# Fitting a nanobody to ArsD

How can a binder cover a surface that mixes oily side chains with polar groups? Burying the first is rewarding, but the second give up their water and need hydrogen-bonding partners in exchange. The site considered here, on the arsenite efflux transporter metallochaperone ArsD from Domibacillus, poses this problem across helices and adjoining loops.

Target sequence: MTTIHIFDPAMCCSGTCGPRVDPELARVAASVHMWQEKGAHIKRFNLADHSEAFLENETVHTLMQEKGPGILPIIFLNGEVVKERMYPTDAEFAEWLGAEAGSLQK

Starting nanobody (VHH): QVQLVESGGGSVQAGGSLRLSCAASGNISSIKTMGWFRQGPGKEREGVASILTEVGVTYYTDSVKGRFTISQDNAKNTIYLQMNSLKPEDTAMYFCAGAKTWPLRVAPPSEYDYWGRGTQVTVSS

A model of the two together, with the target as the first chain:
């Protein structure tokens, strides 16, 4: 079973602070939603609302203290950091969660 | 060295507002987090609000949420505390503080490296 944890930077305090929607954030939200609908284990934590999760994860806490909040997002695949500063691409989600491999059988 | 200088304290009636300022000077490049603390008579110094200066993320203690706002002006190396709807319980000496780390919460005084002298805020009923 594959587990993905995403430690997000703070959204603009409420997620509605600006008139513009960042297309990358919209893409990631859509991909996470789609994979969760398929039963994938994906959890997200953001710096403003879920700071306890950042403190409780020793790896995240250490990275934050060494590199600061500019290191976010941090992406875990099965408990290991696989990306820093960048979100997974749609291809990476598919590779990690196995849906594309199943499609290729066809 | 780092010097932090608070201003804007004073006396105000309950329901009133005050704006505190803290100007930072000296070797300030090491400061990653700024915060406001307060100490009432006979009480321990407690955190009020903090800001991660690079990214602007703020944290507040529960008793001030919705009433106080921490902000910054990086061009002036200054942070502010806008205090609205003041209560007698807010009466305290208010201190500006700076940290070389990112506490990610309203943290204890022990996590802060630099301190101002404080400015008195008195809220009368």
């Amino acid at each position: 079973m594959t587990t993905i944890h995403i430690f997000d930077p703070a959204m603009c305090c409420s997620g509605t602070c600006g008139p513009r929607v960042d297309p990358e954030l919209a893409r990631v939200a859509a991909s996470v939603h789609m994979w969760q609908e398929k039963g994938a284990h994906i959890k997200r934590f953001n710096l403003a609302d879920h700071s306890e999760a950042f403190l409780e994860n020793e790896t995240v806490h250490t990275l934050m203290q060494e590199k600061g909040p500019g290191i976010l997002p941090i992406i875990f695949l099965n408990g290991e950091v696989v990306k820093e500063r960048m979100y997974p691409t749609d291809a990476e989600f598919a590779e990690w969660l196995g849906a594309e491999a199943g499609s290729l059988q066809k | 060295q780092v010097q932090l200088v608070e201003s804007g304290g004073g006396s105000v009636q309950a329901g009133g507002s005050l704006r505190l300022s803290c100007a930072a000077s000296g070797n300030i490049s090491s400061i990653k987090t700024m915060g406001w603390f307060r100490q009432g008579p006979g009480k321990e110094r407690e955190g009020v609000a903090s800001i991660l200066t690079e990214v602007g993320v703020t944290y507040y203690t529960d008793s001030v949420k919705g009433r106080f706002t921490i902000s910054q002006d990086n061009a002036k190396n200054t942070i502010y505390l806008q205090m609205n709807s003041l209560k007698p319980e807010d009466t305290a000496m208010y201190f500006c503080a700076g940290a070389k780390t990112w506490p990610l919460r309203v943290a204890p005084p022990s996590e802060y490296d630099y301190w101002g002298r404080g400015t008195q805020v008195t809220v009368s009923s």

Residues are numbered sequentially along each chain, not by an antibody scheme. All structures here are modeled, so every effect on binding is a prediction rather than a measurement.

Initially, the binder's CDR2 loop rests V55 against target P69 and V57 against target L47, while its Y59 touches S51 and hydrogen-bonds to the L47 backbone. In CDR3, W102 lies against target Q65, G68 and P69, and L104 against target L47, L55 and M64. These two also make backbone hydrogen bonds, to Q65 and S51 respectively. Each mutant is compared with the baseline, the best design up to that point.

## V to L at position 57

Changing V to L at position 57 ranks worse. The longer side chain keeps target L47 and reaches A48, but the hydrogen bonds from binder Y59 to L47 and from binder L104 to S51 disappear. Accommodating leucine may shift the binder enough to break them.

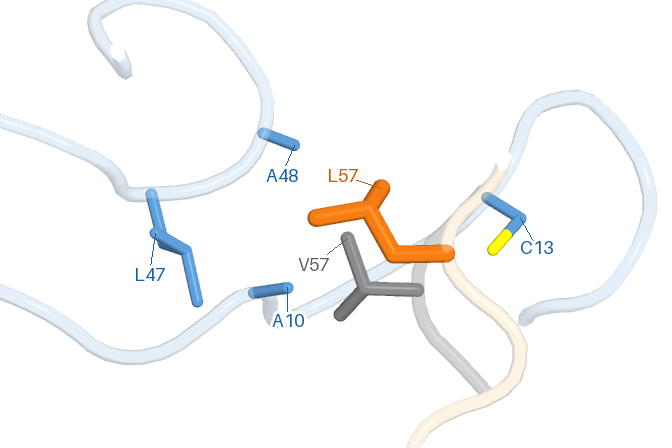
V to L at position 57 near target A10, C13, L47 and A48, with the old side chain gray, the new one orange and target residues blue. Only one of the repeated predictions is pictured each time, with dashes for its possible hydrogen bonds; only those that persist from model to model count as bonds in the text.

## Y to W at position 59

With W replacing Y at position 59, the mutant ranks about the same, and Y is retained. Tryptophan touches target L47 and S51, and hydrogen-bonds to the backbone of A48 instead of L47. One aromatic hydrogen-bond donor apparently substitutes for another.

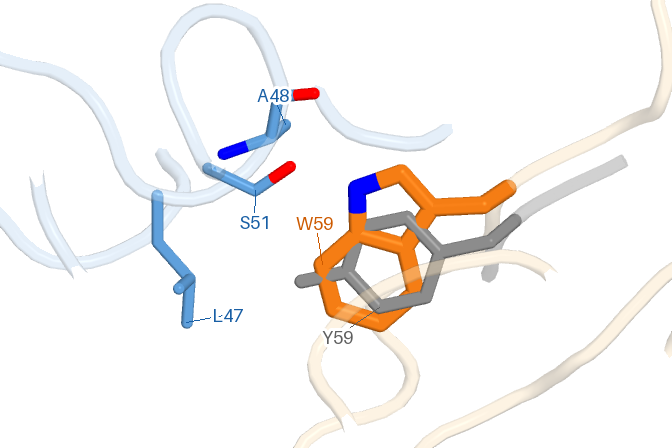
Y to W at position 59, with target L47, A48 and S51.

## Y to F at position 59 and W to Y at position 102

Combining Y to F at position 59 with W to Y at position 102 is computed to be unfavorable. F59 still touches target S51 but has no hydroxyl for the L47 backbone. Y102 keeps G68, P69 and the backbone bond to Q65, though it no longer packs against Q65. Binder L104 also loses its L47 contact and S51 bond. This mutant cannot separate the two changes.

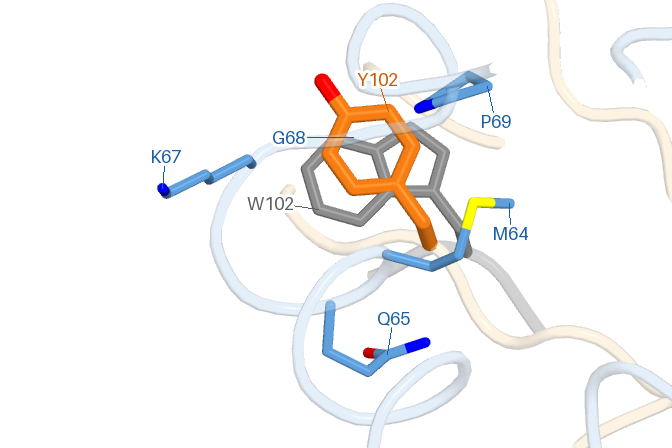
W to Y at position 102, with target M64, Q65, K67, G68 and P69.

## T to A at position 58 and T to R at position 101

The pair T to A at position 58 and T to R at position 101 ranks better, and both enter the baseline. The contacts offer no explanation: CDR2 position 58 makes no lasting contact with the target, and CDR3 position 101 only grazes Q65, before and after. Neither change can be credited alone.

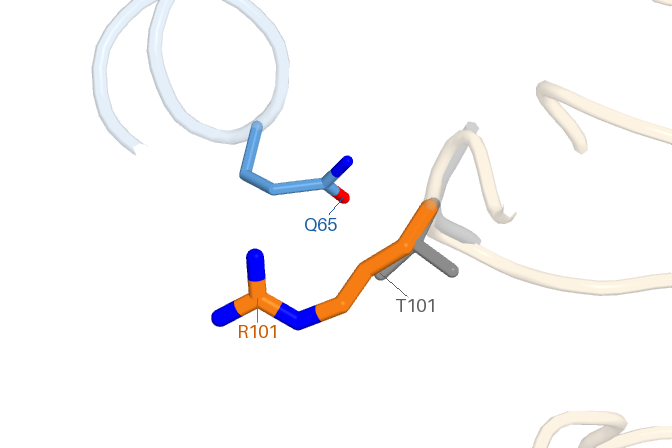
T to R at position 101, beside target Q65.

## V to I at position 57

Substituting I for V at position 57 is computed to be unfavorable. In the current baseline, valine touches target A48, and isoleucine adds A10 and L47. As with leucine, wider contact brings no benefit, which suggests little room for an extra carbon.

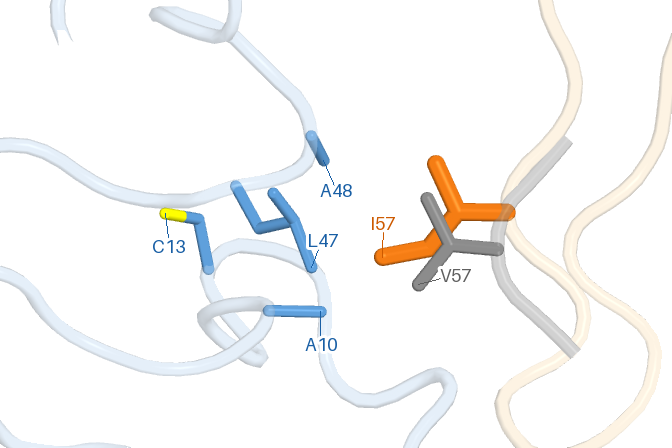
V to I at position 57, with target A10, C13, L47 and A48.

## Y to M at position 59 and R to D at position 105

A mutant carrying Y to M at position 59 and R to D at position 105 ranks far worse, and cannot be placed reliably on the target. Methionine lacks the ring and hydroxyl that meet target S51 and L47. Aspartate reverses the charge and shortens a CDR3 side chain that lay against target L55. Either could be responsible.

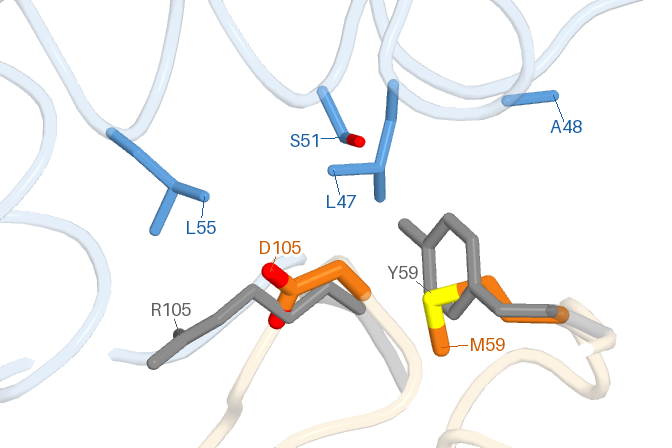
Y to M at position 59 and R to D at position 105, overlaid on the earlier pose with target L47, A48, S51 and L55.

## V to F at position 55

Exchanging V for F at position 55 ranks worse. The ring keeps target P69 and extends to G70, but binder L52, also in CDR2, loses contact with target L47. The added bulk may displace the loop.

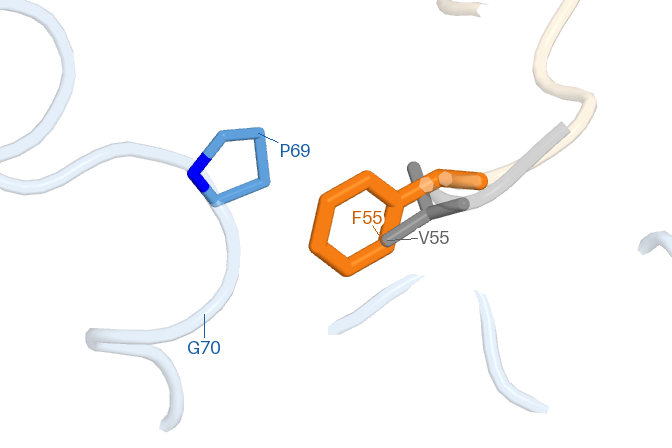
V to F at position 55, with target P69 and G70.

## Y to M at position 59

On its own, Y to M at position 59 is computed to be strongly unfavorable, leaving the binding orientation uncertain. This change thus suffices for a large loss without D105, whose own effect remains unknown. A flexible thioether seems a poor replacement for a rigid donor reaching the target's L47 backbone.

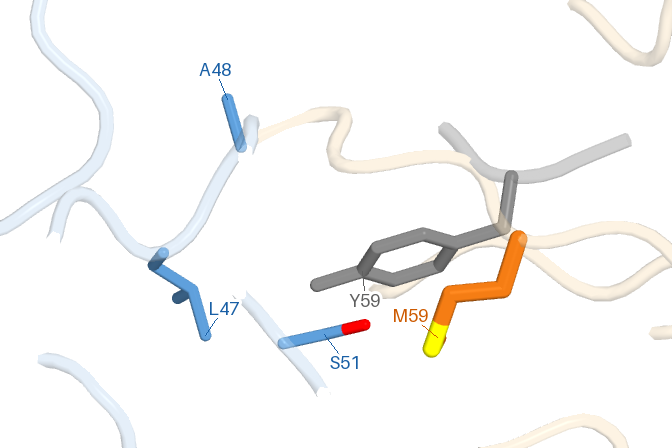
Y to M at position 59, with target L47, A48 and S51.

## V to W at position 55 and R to Q at position 101

Together, V to W at position 55 and R to Q at position 101 rank worse. W55 covers target P69 and G70, and binder L52 again leaves L47. Q101 brushes target Q65 just as arginine does. The resemblance to F55 points toward bulk at position 55, although the lost charge may also matter.

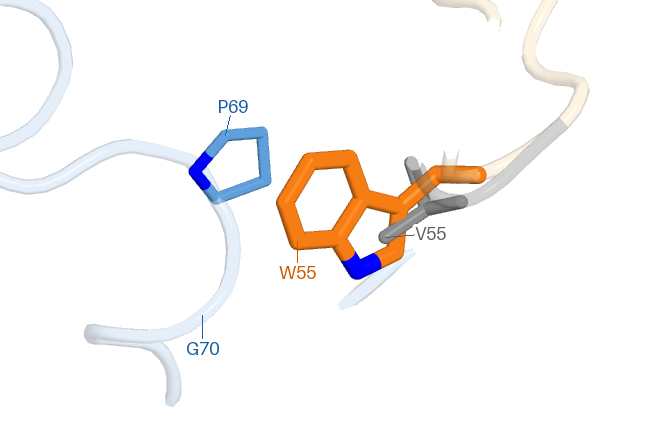
V to W at position 55, with target P69 and G70.

## V to M at position 55

The change from V to M at position 55 is computed to be unfavorable. Methionine retains target P69 and adds L47, so the contacts show no obvious defect. Since every larger residue tried here fares worse, compact valine may simply fit best.

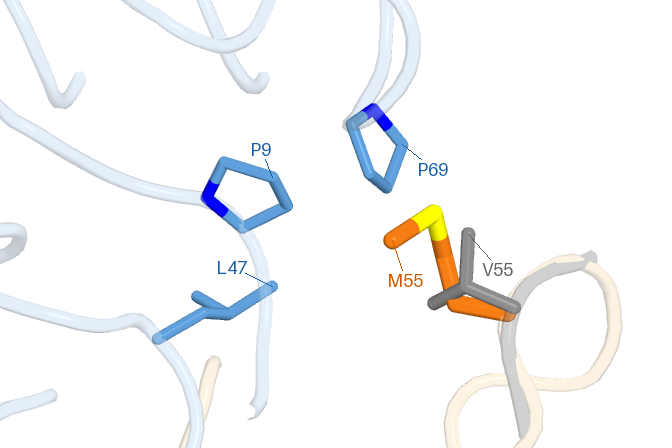
V to M at position 55, with target P9, L47 and P69.

## W to R at position 102

Replacing W with R at position 102 ranks far worse and yields no dependable model of the complex. The baseline's tryptophan spreads over target Q65, K67, G68 and P69. Arginine removes the aromatic face, which suits proline and exposed backbone, and may bring positive charge close to K67.

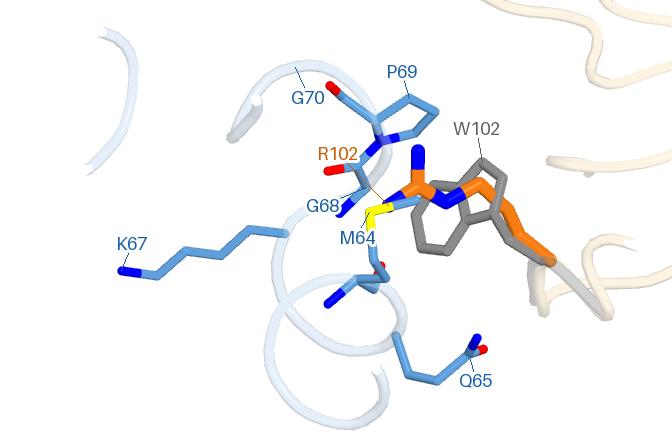
W to R at position 102, overlaid on the earlier pose with target M64, Q65 and K67 through G70.

## L to R at position 52 and L to P at position 104

Introducing L to R at position 52 with L to P at position 104 is computed to be strongly unfavorable, and the binder's placement becomes uncertain. Arginine puts a charge where leucine met target L47. Proline gives up leucine's reach toward L47, L55 and M64, and lacks the backbone NH that may supply the bond to S51. Their separate costs are unknown.

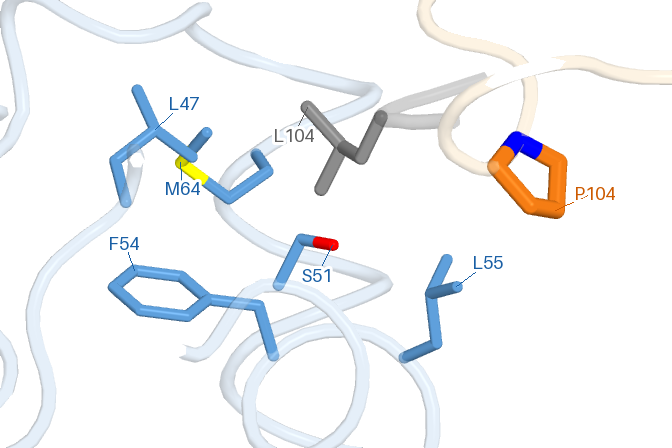
L to P at position 104, overlaid on the earlier pose with target L47, S51, F54, L55 and M64.

## L to T at position 104

With T in place of L at position 104, the mutant ranks worse. Threonine touches only target L47, giving up L55, M64 and the backbone bond to S51, and binder L52 loses L47 too. It is probably too short and polar for this hydrophobic patch.

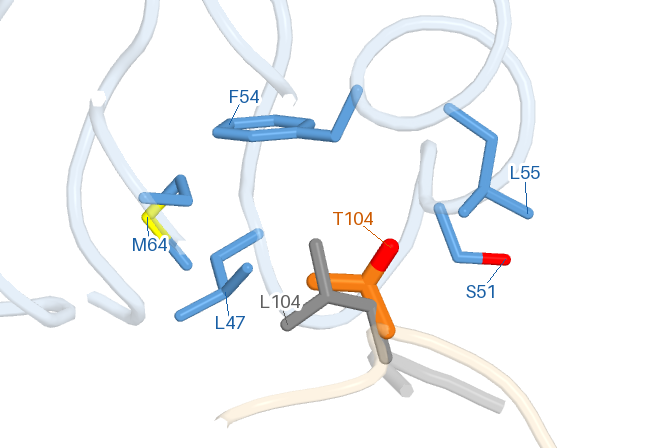
L to T at position 104, with target L47, S51, F54, L55 and M64.

## L to Y at position 104

Changing L to Y at position 104 ranks far worse. Tyrosine preserves leucine's contacts with target L47, L55 and M64 and the backbone bond to S51, so lost contacts cannot explain the result. The broad ring may fit with strain, or its hydroxyl may be costly to bury.

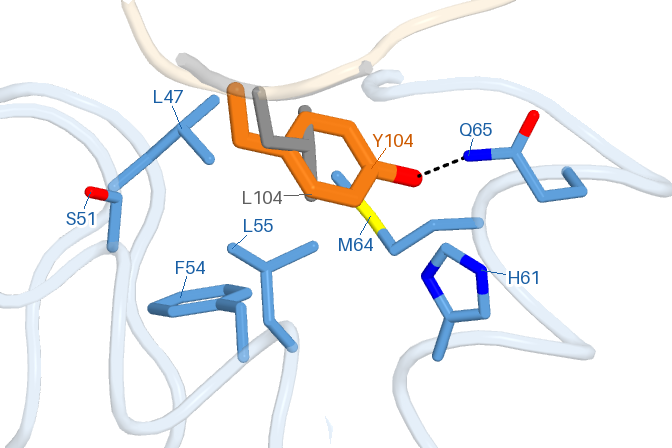
L to Y at position 104, with target L47, S51, F54, L55, H61, M64 and Q65.

## L to I at position 52

The change from L to I at position 52 is computed to be favorable and joins the baseline. Both isomers touch target L47, but binder E54 now reaches target P69, while binder L104 leaves L47. Branching nearer the backbone may settle CDR2 into a better fit without adding volume.

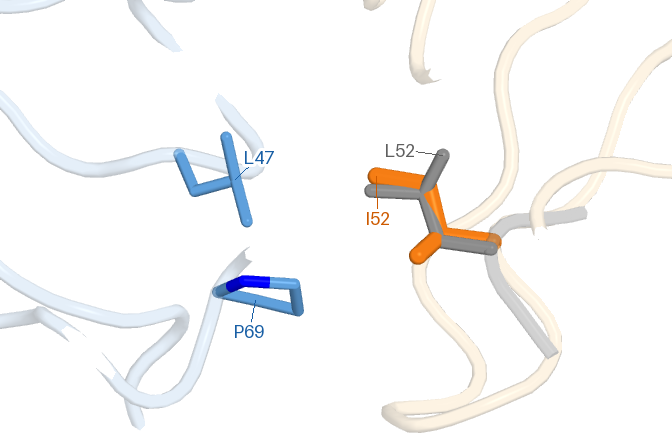
L to I at position 52, with target L47 and P69.

## W to Y at position 102

Made alone, W to Y at position 102 ranks better and is carried forward. Tyrosine gives up target M64 but keeps Q65, G68, P69 and the backbone bond to Q65. A smaller aromatic face may sit more comfortably here. This casts suspicion on F59 in the earlier pairing, though the baseline has since changed.

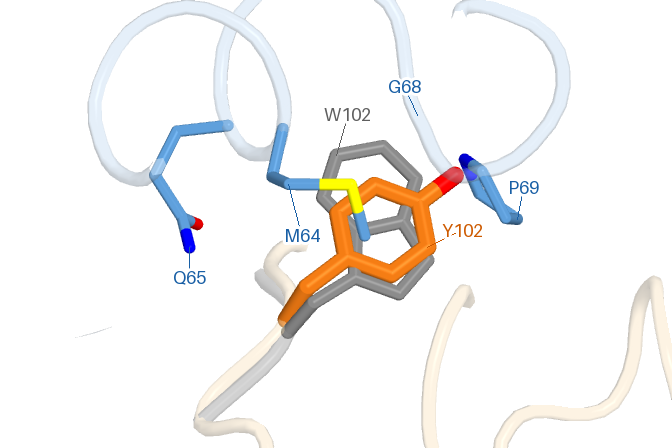
W to Y at position 102, with target M64, Q65, G68 and P69.

## L to Y at position 104, with I52 and Y102 present

On this baseline, L to Y at position 104 is computed to be strongly unfavorable. Tyrosine keeps target L55, M64 and the S51 bond, adds L47, F54 and H61, and hydrogen-bonds to H61 and Q65. The contacts again fail to explain the loss, and a ring too large for the space remains a plausible cause.

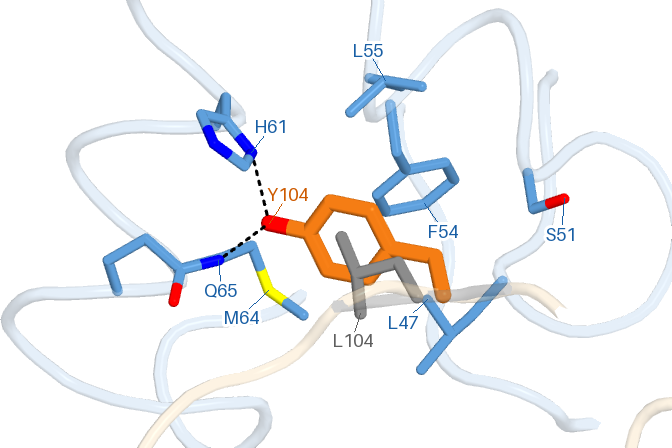
L to Y at position 104, with target L47, S51, F54, L55, H61, M64 and Q65.

## Y to F at position 59

By itself, Y to F at position 59 ranks far worse. The ring still touches target S51, but the hydrogen bond to the L47 backbone vanishes, as does the contact between binder I52 and L47. Only a hydroxyl has been removed. With W tolerated and M not, the inference is that this position needs a hydrogen-bond donor.

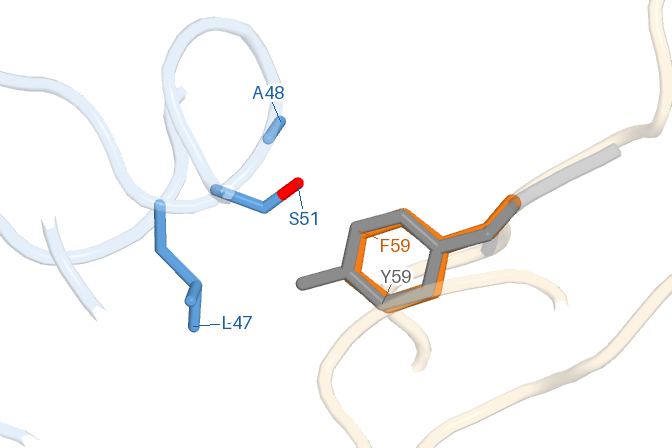
Y to F at position 59, with target L47, A48 and S51.

## L to R at position 104

Substituting R for L at position 104 is computed to be strongly unfavorable, and no reliable binding arrangement emerges. Leucine sits against target L55 and M64, nonpolar neighbors that would offer a charged group little compensation for shedding its water.

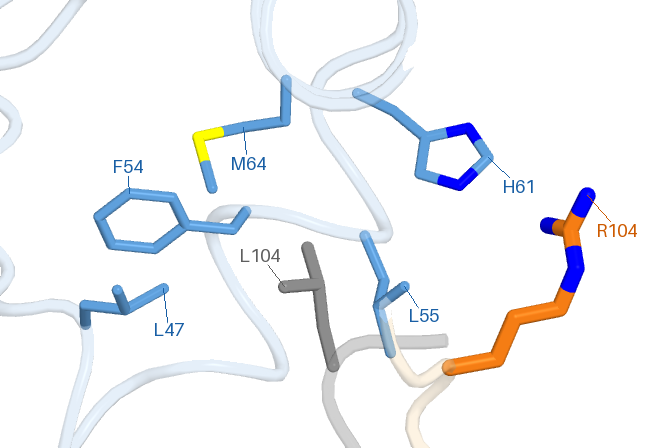
L to R at position 104, overlaid on the earlier pose with target L47, F54, L55, H61 and M64.

## The resulting design and its site

The best design carries L to I at position 52, T to A at position 58, T to R at position 101 and W to Y at position 102. It ranks far better than the start, and its interface is predicted with confidence.

Final sequence: QVQLVESGGGSVQAGGSLRLSCAASGNISSIKTMGWFRQGPGKEREGVASIITEVGVAYYTDSVKGRFTISQDNAKNTIYLQMNSLKPEDTAMYFCAGAKRYPLRVAPPSEYDYWGRGTQVTVSS

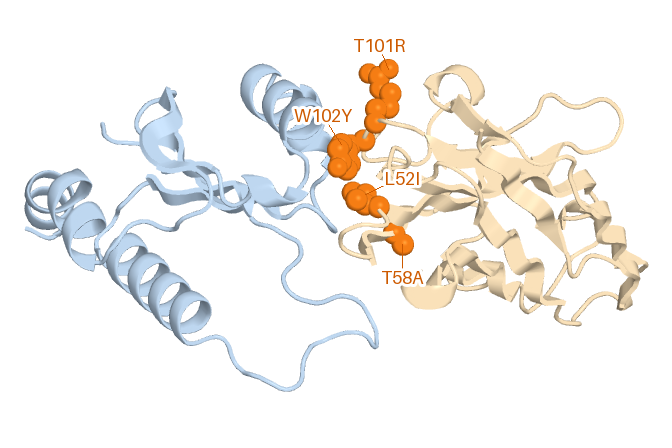
The final complex, with the target pale blue, the binder pale orange and side chains that differ from the start as orange spheres.

The predictions favor a binder that meets this site with modestly sized hydrophobic groups and well-placed hydrogen bonds. In CDR2, that means I52 against target L47, V55 against P69 and V57 against L47 and A48, with E54 also touching P69. Position 59 calls for an aromatic donor, Y or W, that can reach the target backbone at L47 or A48.

In CDR3, position 102 favors an aromatic ring over target Q65, G68 and P69, with Y preferred to W. Position 104 favors leucine against target L55 and M64, and binder R105 also lies against L55. Backbone hydrogen bonds from positions 102 and 104 to target Q65 and S51 complete the interface. A58 and R101 are supported only as a pair.

The models argue against enlarging positions 55 and 57, removing the donor at 59, placing arginine at 102, or making 104 short and polar, bulky or charged. Additional contacts alone are a poor guide to what this surface is predicted to prefer.